Side-chain changes in a minibinder against UPF0102 protein EIL50_00425

The target is the bacterial UPF0102 protein EIL50_00425, with this sequence: MSWRGSPKHVAYRKGVWGERLAALFLQLKGYRILARRYRTPVGELDVIAQKGAMIVAVEVKKRATLREAQEILAMCSHQRMYRALSFYLTHHGRYATYDIRLDGVCLGAWFFPVHMRGLSR

The starting minibinder is: VPGPRMSRAAAERYTDAFARIVRSDAEAIVARAETGDPEQLRRDLEELGEGAEILLRLQIALLRMPQ

The predicted pose of the binder on its target:
């Protein structure tokens, strides 16, 4: 019973499947997963992945519908994501010469993801 | 630029791969059933149940996809 309206143990566990599904989907598309839930002083990145000489920060959005997830993703701060990814690169110098990109993965009620490559805005 | 919608073949591969994850999670829980921490086992079983439900939704959605 979550009488506090804050089922912390459940919420923590439930977030795992969205990112696990997104990571799985990216792996099937040839990405290597470098990190999940990567925390930095300027924010948290849901997934950091690599394909070739490209390092990608991926924001994962799960909502009741795929359309809602895509709408929320479109409102994400690119600056915060770039700053967090820069923090990662500073601490993982082997990727210093790699290209970078921001992506999203959206899931709706049926959990088949849509990969949005190259977020702009 | 948005990525393309998943094809039926890709959806089958994704669902099959996810089923392997759910099976692996279940096997890990079974392996710890008598010696593991009961509270952790309970939490893991709850998570496994959520994963199994997701797998069912993926399989139902596959049945609804065009050929």
């Amino acid at each position: 019973m979550s009488w506090r309206g804050s089922p912390k143990h459940v919420a923590y566990r439930k977030g795992v499947w969205g990112e696990r599904l997104a990571a799985l989907f990216l792996q099937l598309k040839g990405y290597r997963i470098l990190a999940r839930r990567y925390r930095t002083p300027v924010g948290e990145l849901d997934v950091i992945a690599q394909k070739g000489a490209m390092i990608v920060a991926v924001e994962v959005k799960k909502r009741a519908t795929l359309r809602e997830a895509q709408e929320i993703l479109a409102m994400c701060s690119h600056q915060r994501m770039y700053r967090a990814l820069s923090f990662y690169l500073t601490h993982h110098g082997r990727y210093a010469t790699y290209d970078i990109r921001l992506d999203g993965v959206c899931l709706g009620a049926w959990f088949f993801p849509v990969h949005m490559r190259g977020l702009s805005r | 630029v948005p990525g393309p919608r998943m094809s039926r073949a890709a959806a089958e591969r994704y669902t099959d791969a996810f089923a392997r994850i759910v099976r692996s999670d279940a096997e890990a829980i079974v392996a710890r059933a008598e010696t593991g921490d009961p509270e952790q086992l309970r939490r893991d079983l709850e998570e496994l149940g959520e994963g199994a439900e997701i797998l069912l939704r993926l399989q139902i959605a596959l049945l609804r996809m065009p050929q």

All structures and effects described here are predictions from a structural model, plausible but never checked by measurement.

What does R5I do in the binder's opening loop, where Arg5 only grazes the target's Leu66?

Result: The design scores level with the starting sequence, which remains the current lead. Ile5 finds no lasting contact, while the binder's Glu46 gains a salt bridge to the target's Arg13. The original touch probably contributes little.

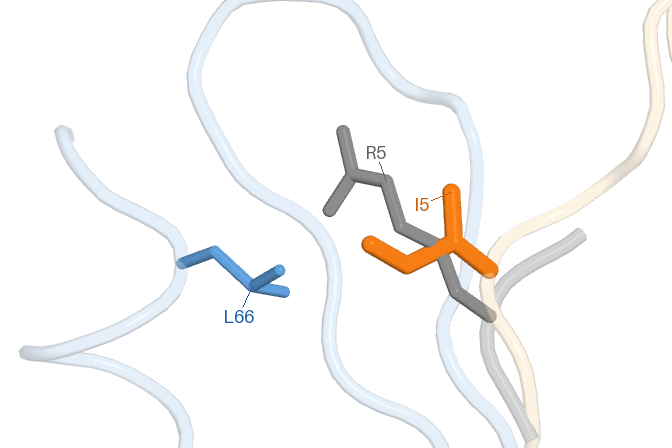
R5I beside the target's Leu66, with the old side chain in gray, the new one in orange and the target in blue. Dashes in these pictures mark polar contacts in a single prediction; the text follows the consensus of the predictions, so the two can differ.

How does M6Q fare, given that Met6 rests against the target's Phe25, Phe112 and Pro113?

Result: It is predicted to impair binding. Gln6 holds none of those contacts, and the binder's Pro2 leaves the target's Met116. A polar amide likely suits this oily patch less well than methionine does.

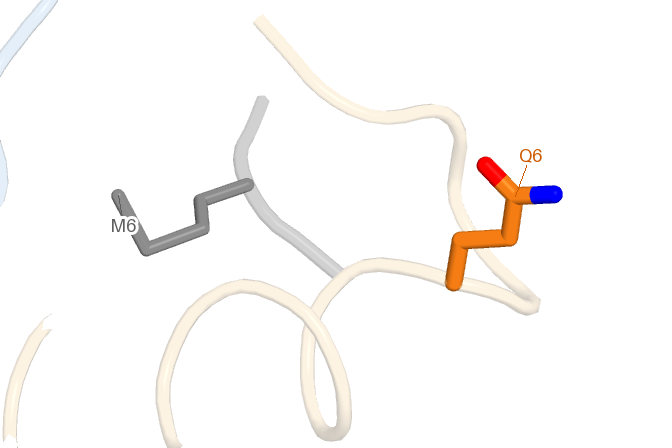
M6Q, with the old binder laid onto the new pose and no target residue close enough to draw.

What follows from V1N, when the backbone of Val1 hydrogen-bonds to that of the target's Arg117?

Result: Predicted binding hardly moves. Asn1 has no stable partner and the binder's Pro2 slips off the target's Met116, while its Glu50 settles against the target's Trp17. The chain tip's attachment seems dispensable.

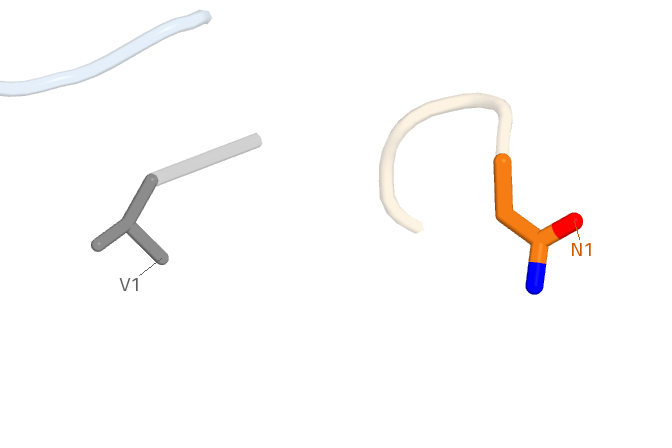
V1N, with the old binder overlaid on the new pose and no target residue near enough to show.

What happens with A61V in the second helix, where Ala61 lies against the target's Trp110 and Phe112?

Result: This step scores above the current lead and replaces it. Val61 meets the same rings, and its extra methyl groups probably fill the space beside them more fully.

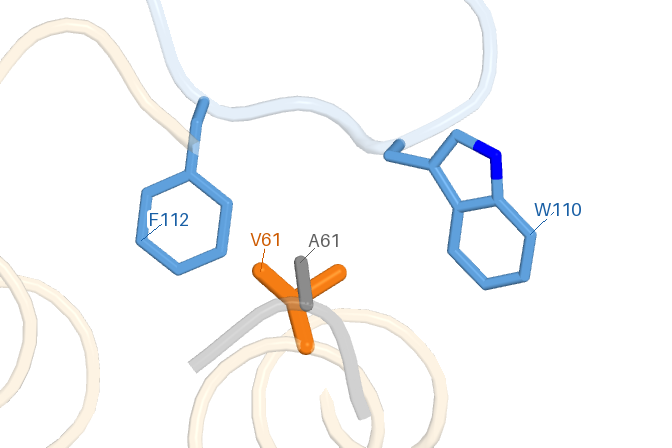
A61V with the target's Trp110 and Phe112.

What is the effect of Y14S in the first helix? Tyr14 nestles among the target's Leu21, Leu24, Phe25, Leu28, Phe112 and Pro113, and hydrogen-bonds to the backbone of Phe111.

Result: The design scores far below the current lead. Ser14 retains only the target's Phe112. Contacts shift elsewhere too, with the binder's Glu47 losing salt bridges to the target's Arg13 and Arg20. Serine is presumably too short to fill the hydrophobic hollow or reach the backbone that tyrosine's hydroxyl bonds to.

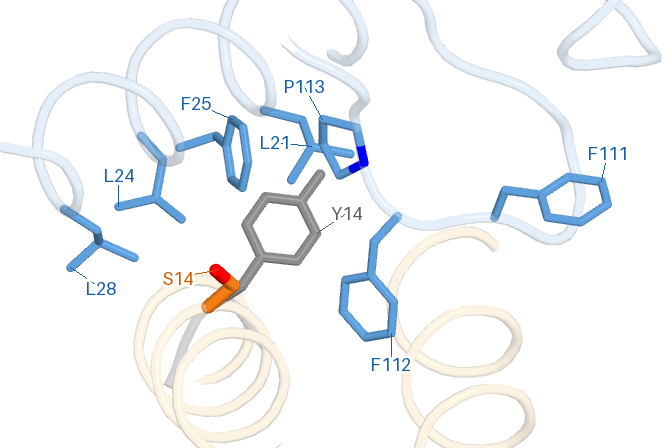
Y14S among the target's Leu21, Leu24, Phe25, Leu28, Phe111, Phe112 and Pro113.

How do R5E, D25F and R57M act together? In the current lead, Arg5 leans on the target's Val114 and Asp25 forms a salt bridge with its Arg20. The binder's Arg57 lies along the target's Trp110 and Phe111 and hydrogen-bonds to the Ala109 backbone.

Result: The combination is predicted to impair binding. Glu5 keeps the target's Val114, Phe25 trades the salt bridge for contact with the target's Trp17, and Met57 keeps the rings but drops the hydrogen bond. The lost polar links may be the cost, though no single change can be blamed.

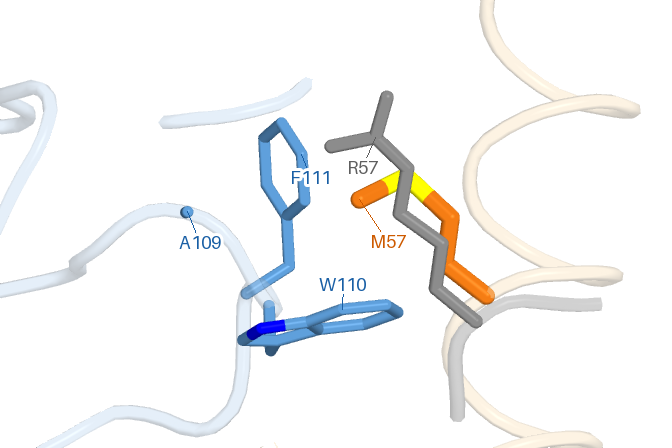
R57M with the target's Ala109, Trp110 and Phe111.

What does E39L do at a second-helix site where Glu39 has no persistent contact with the target?

Result: It scores about even with the current lead. Leu39 is likewise unengaged, so its hydrophobic surface apparently has nothing to work with.

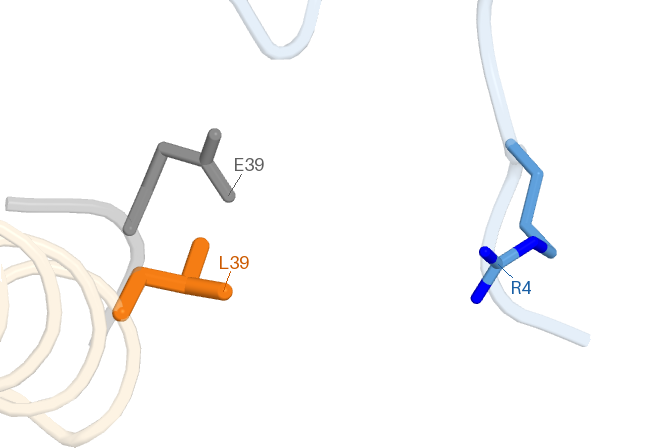
E39L and the target's Arg4.

Where does T15V lead, with Thr15 in the first helix just brushing the target's Phe112?

Result: Predicted binding is essentially unchanged. Valine, with a methyl in place of the hydroxyl, sits properly against that ring. However, the binder's Glu47 loses the target's Arg20 and its Ile54 loses the target's Leu21, which may offset the gain.

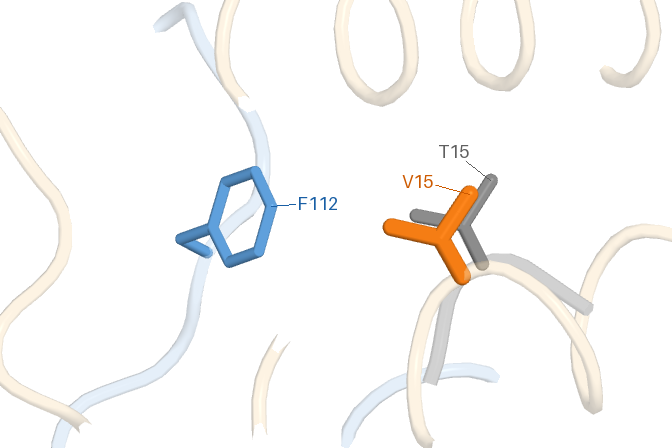
T15V beside the target's Phe112.

How does the design respond to A17L, where Ala17 of the first helix touches the target's Leu24 and Leu28?

Result: It scores below the current lead. Leu17 touches the same leucines, while the salt bridge from the binder's Glu47 to the target's Arg20 disappears. Branched bulk may nudge the helices out of position without reaching any new partner.

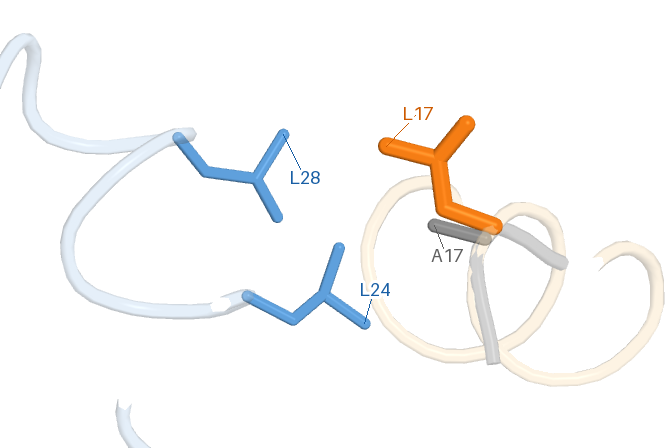
A17L with the target's Leu24 and Leu28.

What comes of E39A, again replacing a glutamate with no settled partner on the target?

Result: The change is predicted to improve binding, and the design becomes the current lead, carrying A61V and E39A. The contacts do not explain this: Ala39 is also unengaged, and the binder even loses its Glu47 salt bridges and the contact of Ile21 with the target's Trp17. Charge removal alone seems insufficient, since leucine made no difference.

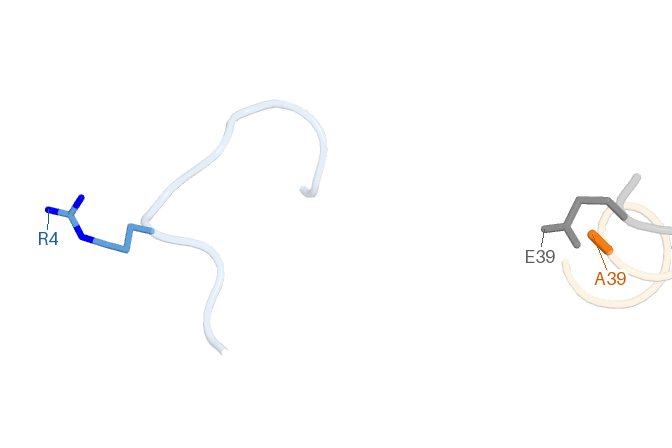
E39A and the target's Arg4.

What does V61L do where Val61 sits against the target's Trp110 and Phe112?

Result: Predicted binding is greatly impaired. Leu61 still meets both rings, but the binder's Arg57 loses its hydrogen bond to the target's Ala109, and its Glu50 loses a salt bridge to the target's Arg13. The site seems to have room for valine, whereas the longer leucine may lever the helix away.

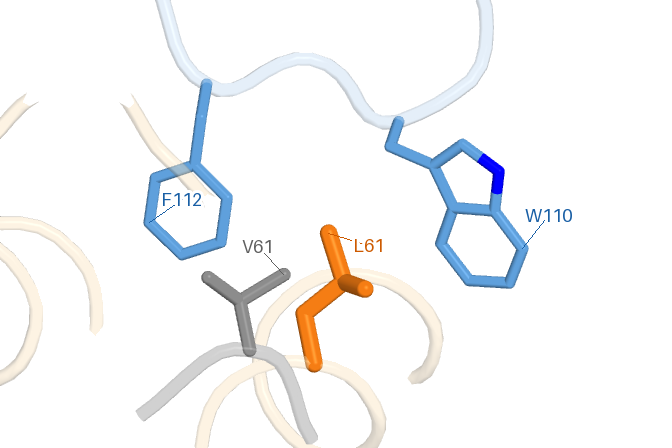
V61L with the target's Trp110 and Phe112.

How does V1P fare, now that Val1 has no regular contact in the current lead?

Result: The two designs score much alike, and the change is not kept. Pro1 lies against the target's Trp110. Proline often stacks well on aromatic rings, but at a mobile chain end this may be worth little.

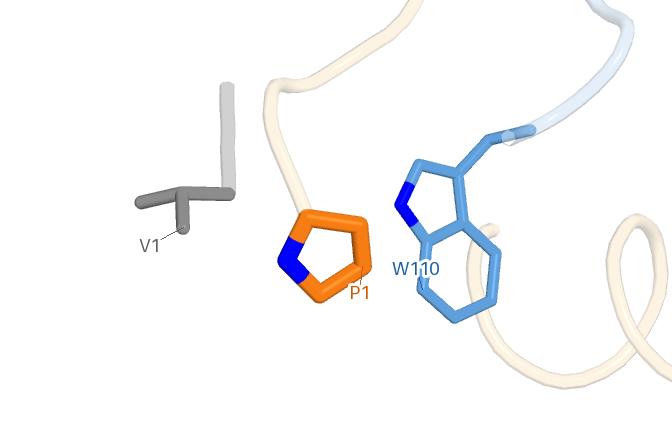
V1P with the target's Trp110, the old binder laid onto the new pose.

What about A17K, F18V and E50K in one step? Ala17 touches the target's Leu24 and Leu28, Phe18 spans its Trp17, Leu21 and Leu24, and Glu50 pairs with its Arg13.

Result: The set scores on a par with the current lead and is left behind. Lys17 keeps both leucines, perhaps through its flexible, unbranched stem. Val18 reaches only the target's Leu21, and Lys50 loses the salt bridge and merely skims the target's Trp17. The binder's Ile21 and Val22 move against that tryptophan, possibly making up for the missing phenylalanine.

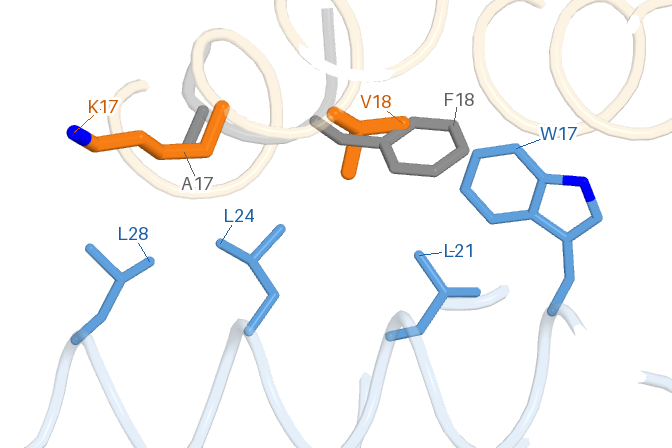
F18V and A17K with the target's Trp17, Leu21, Leu24 and Leu28.

What is the effect of I21V, where Ile21 of the first helix rests on the target's Leu24?

Result: There is no real shift in predicted binding. Val21 keeps the contact, although the binder's Tyr14 loses touch with that leucine. Either branched side chain appears adequate.

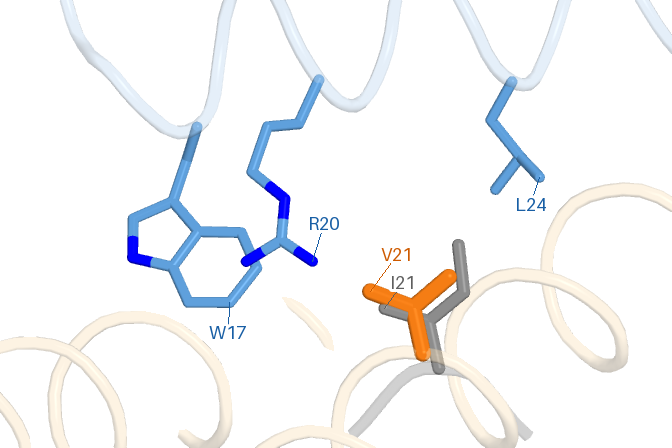
I21V with the target's Trp17, Arg20 and Leu24.

How do V1P, G3L and L58V work together? Val1 and Gly3 have no lasting contacts, while Leu58 in the second helix presses against the target's Phe111 and Phe112.

Result: This design scores above the current lead, and all three changes carry forward. Pro1 meets the target's Trp110, Leu3 stays free, and Val58 keeps both phenylalanines. The binder's Glu47 regains the target's Arg20 and its Ile21 regains the target's Trp17, while its Tyr14, Phe18 and Ile54 each shed a leucine contact. A smaller residue at 58 might let the helices reseat, but the credit cannot be assigned, and V1P alone was neutral.

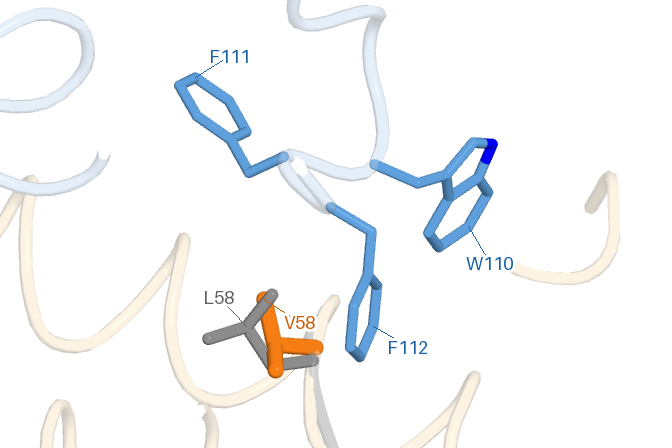
L58V with the target's Trp110, Phe111 and Phe112.

What happens with R5Y, Y14H and D25R? Arg5 touches the target's Val114, Tyr14 fills the hollow by its Phe25 and Phe112 while bonding to the Phe111 backbone, and Asp25 pairs with its Arg20.

Result: The design falls far below the current lead, and the model cannot place it reliably, so its contacts are unknown. Histidine is smaller and more polar than tyrosine, and Arg25 could repel the target's Arg20, but these effects cannot be separated.

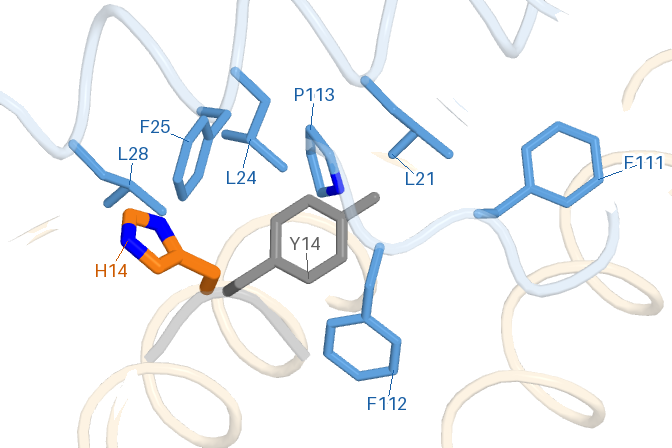
Y14H laid onto the earlier design's pose, with the target's Leu21, Leu24, Phe25, Leu28, Phe111, Phe112 and Pro113.

What does E50L do in the second helix, where Glu50 now lies against the target's Trp17?

Result: It is predicted to impair binding severely, leaving no trustworthy arrangement of the complex. Lysine was tolerated here alongside other changes, so the site may need a flexible, polar side chain more than a negative charge.

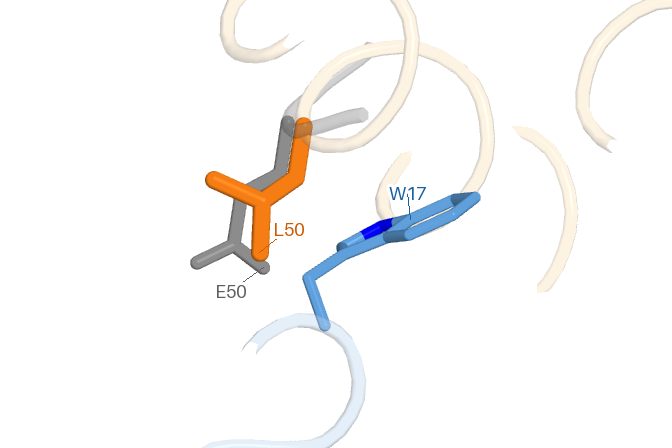
E50L laid onto the earlier design's pose, with the target's Trp17.

The best design overall carries V1P, G3L, E39A, L58V and A61V. It scores far above the start and has a confidently predicted interface. Its sequence is: PPLPRMSRAAAERYTDAFARIVRSDAEAIVARAETGDPAQLRRDLEELGEGAEILLRVQIVLLRMPQ

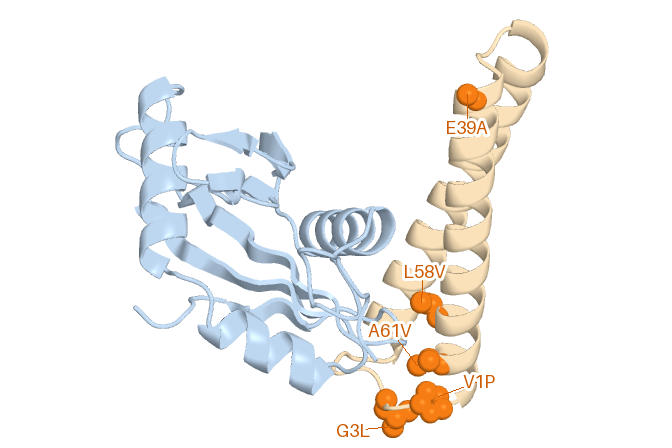
The whole final complex, with the target in pale blue, the binder in pale orange and side chains that differ from the start as orange spheres.

What does this target want from a binder? The predictions favor hydrophobic cover for its helical face around Trp17, Leu21, Leu24 and Phe25, and for its loop from Trp110 to Pro113. On the binder, Tyr14 is central, supplying both an aromatic ring and a hydrogen bond, and Met6 adds nonpolar support. Compact side chains suit the loop: valine at 61 and, less certainly, at 58. Alanine suits 17, isoleucine or valine serves at 21, and Phe18 and Ile54 cover the target's Trp17 in the best design.

Around this core, the predictions favor keeping Asp25 and Glu47 near the target's Arg20, Arg57 by its Ala109 backbone, and a polar residue at 50, though the first three were never changed alone. Alanine is favored at 39 for reasons that remain unclear. The changes to avoid are serine at 14, glutamine at 6, and leucine at 17, 50 or 61.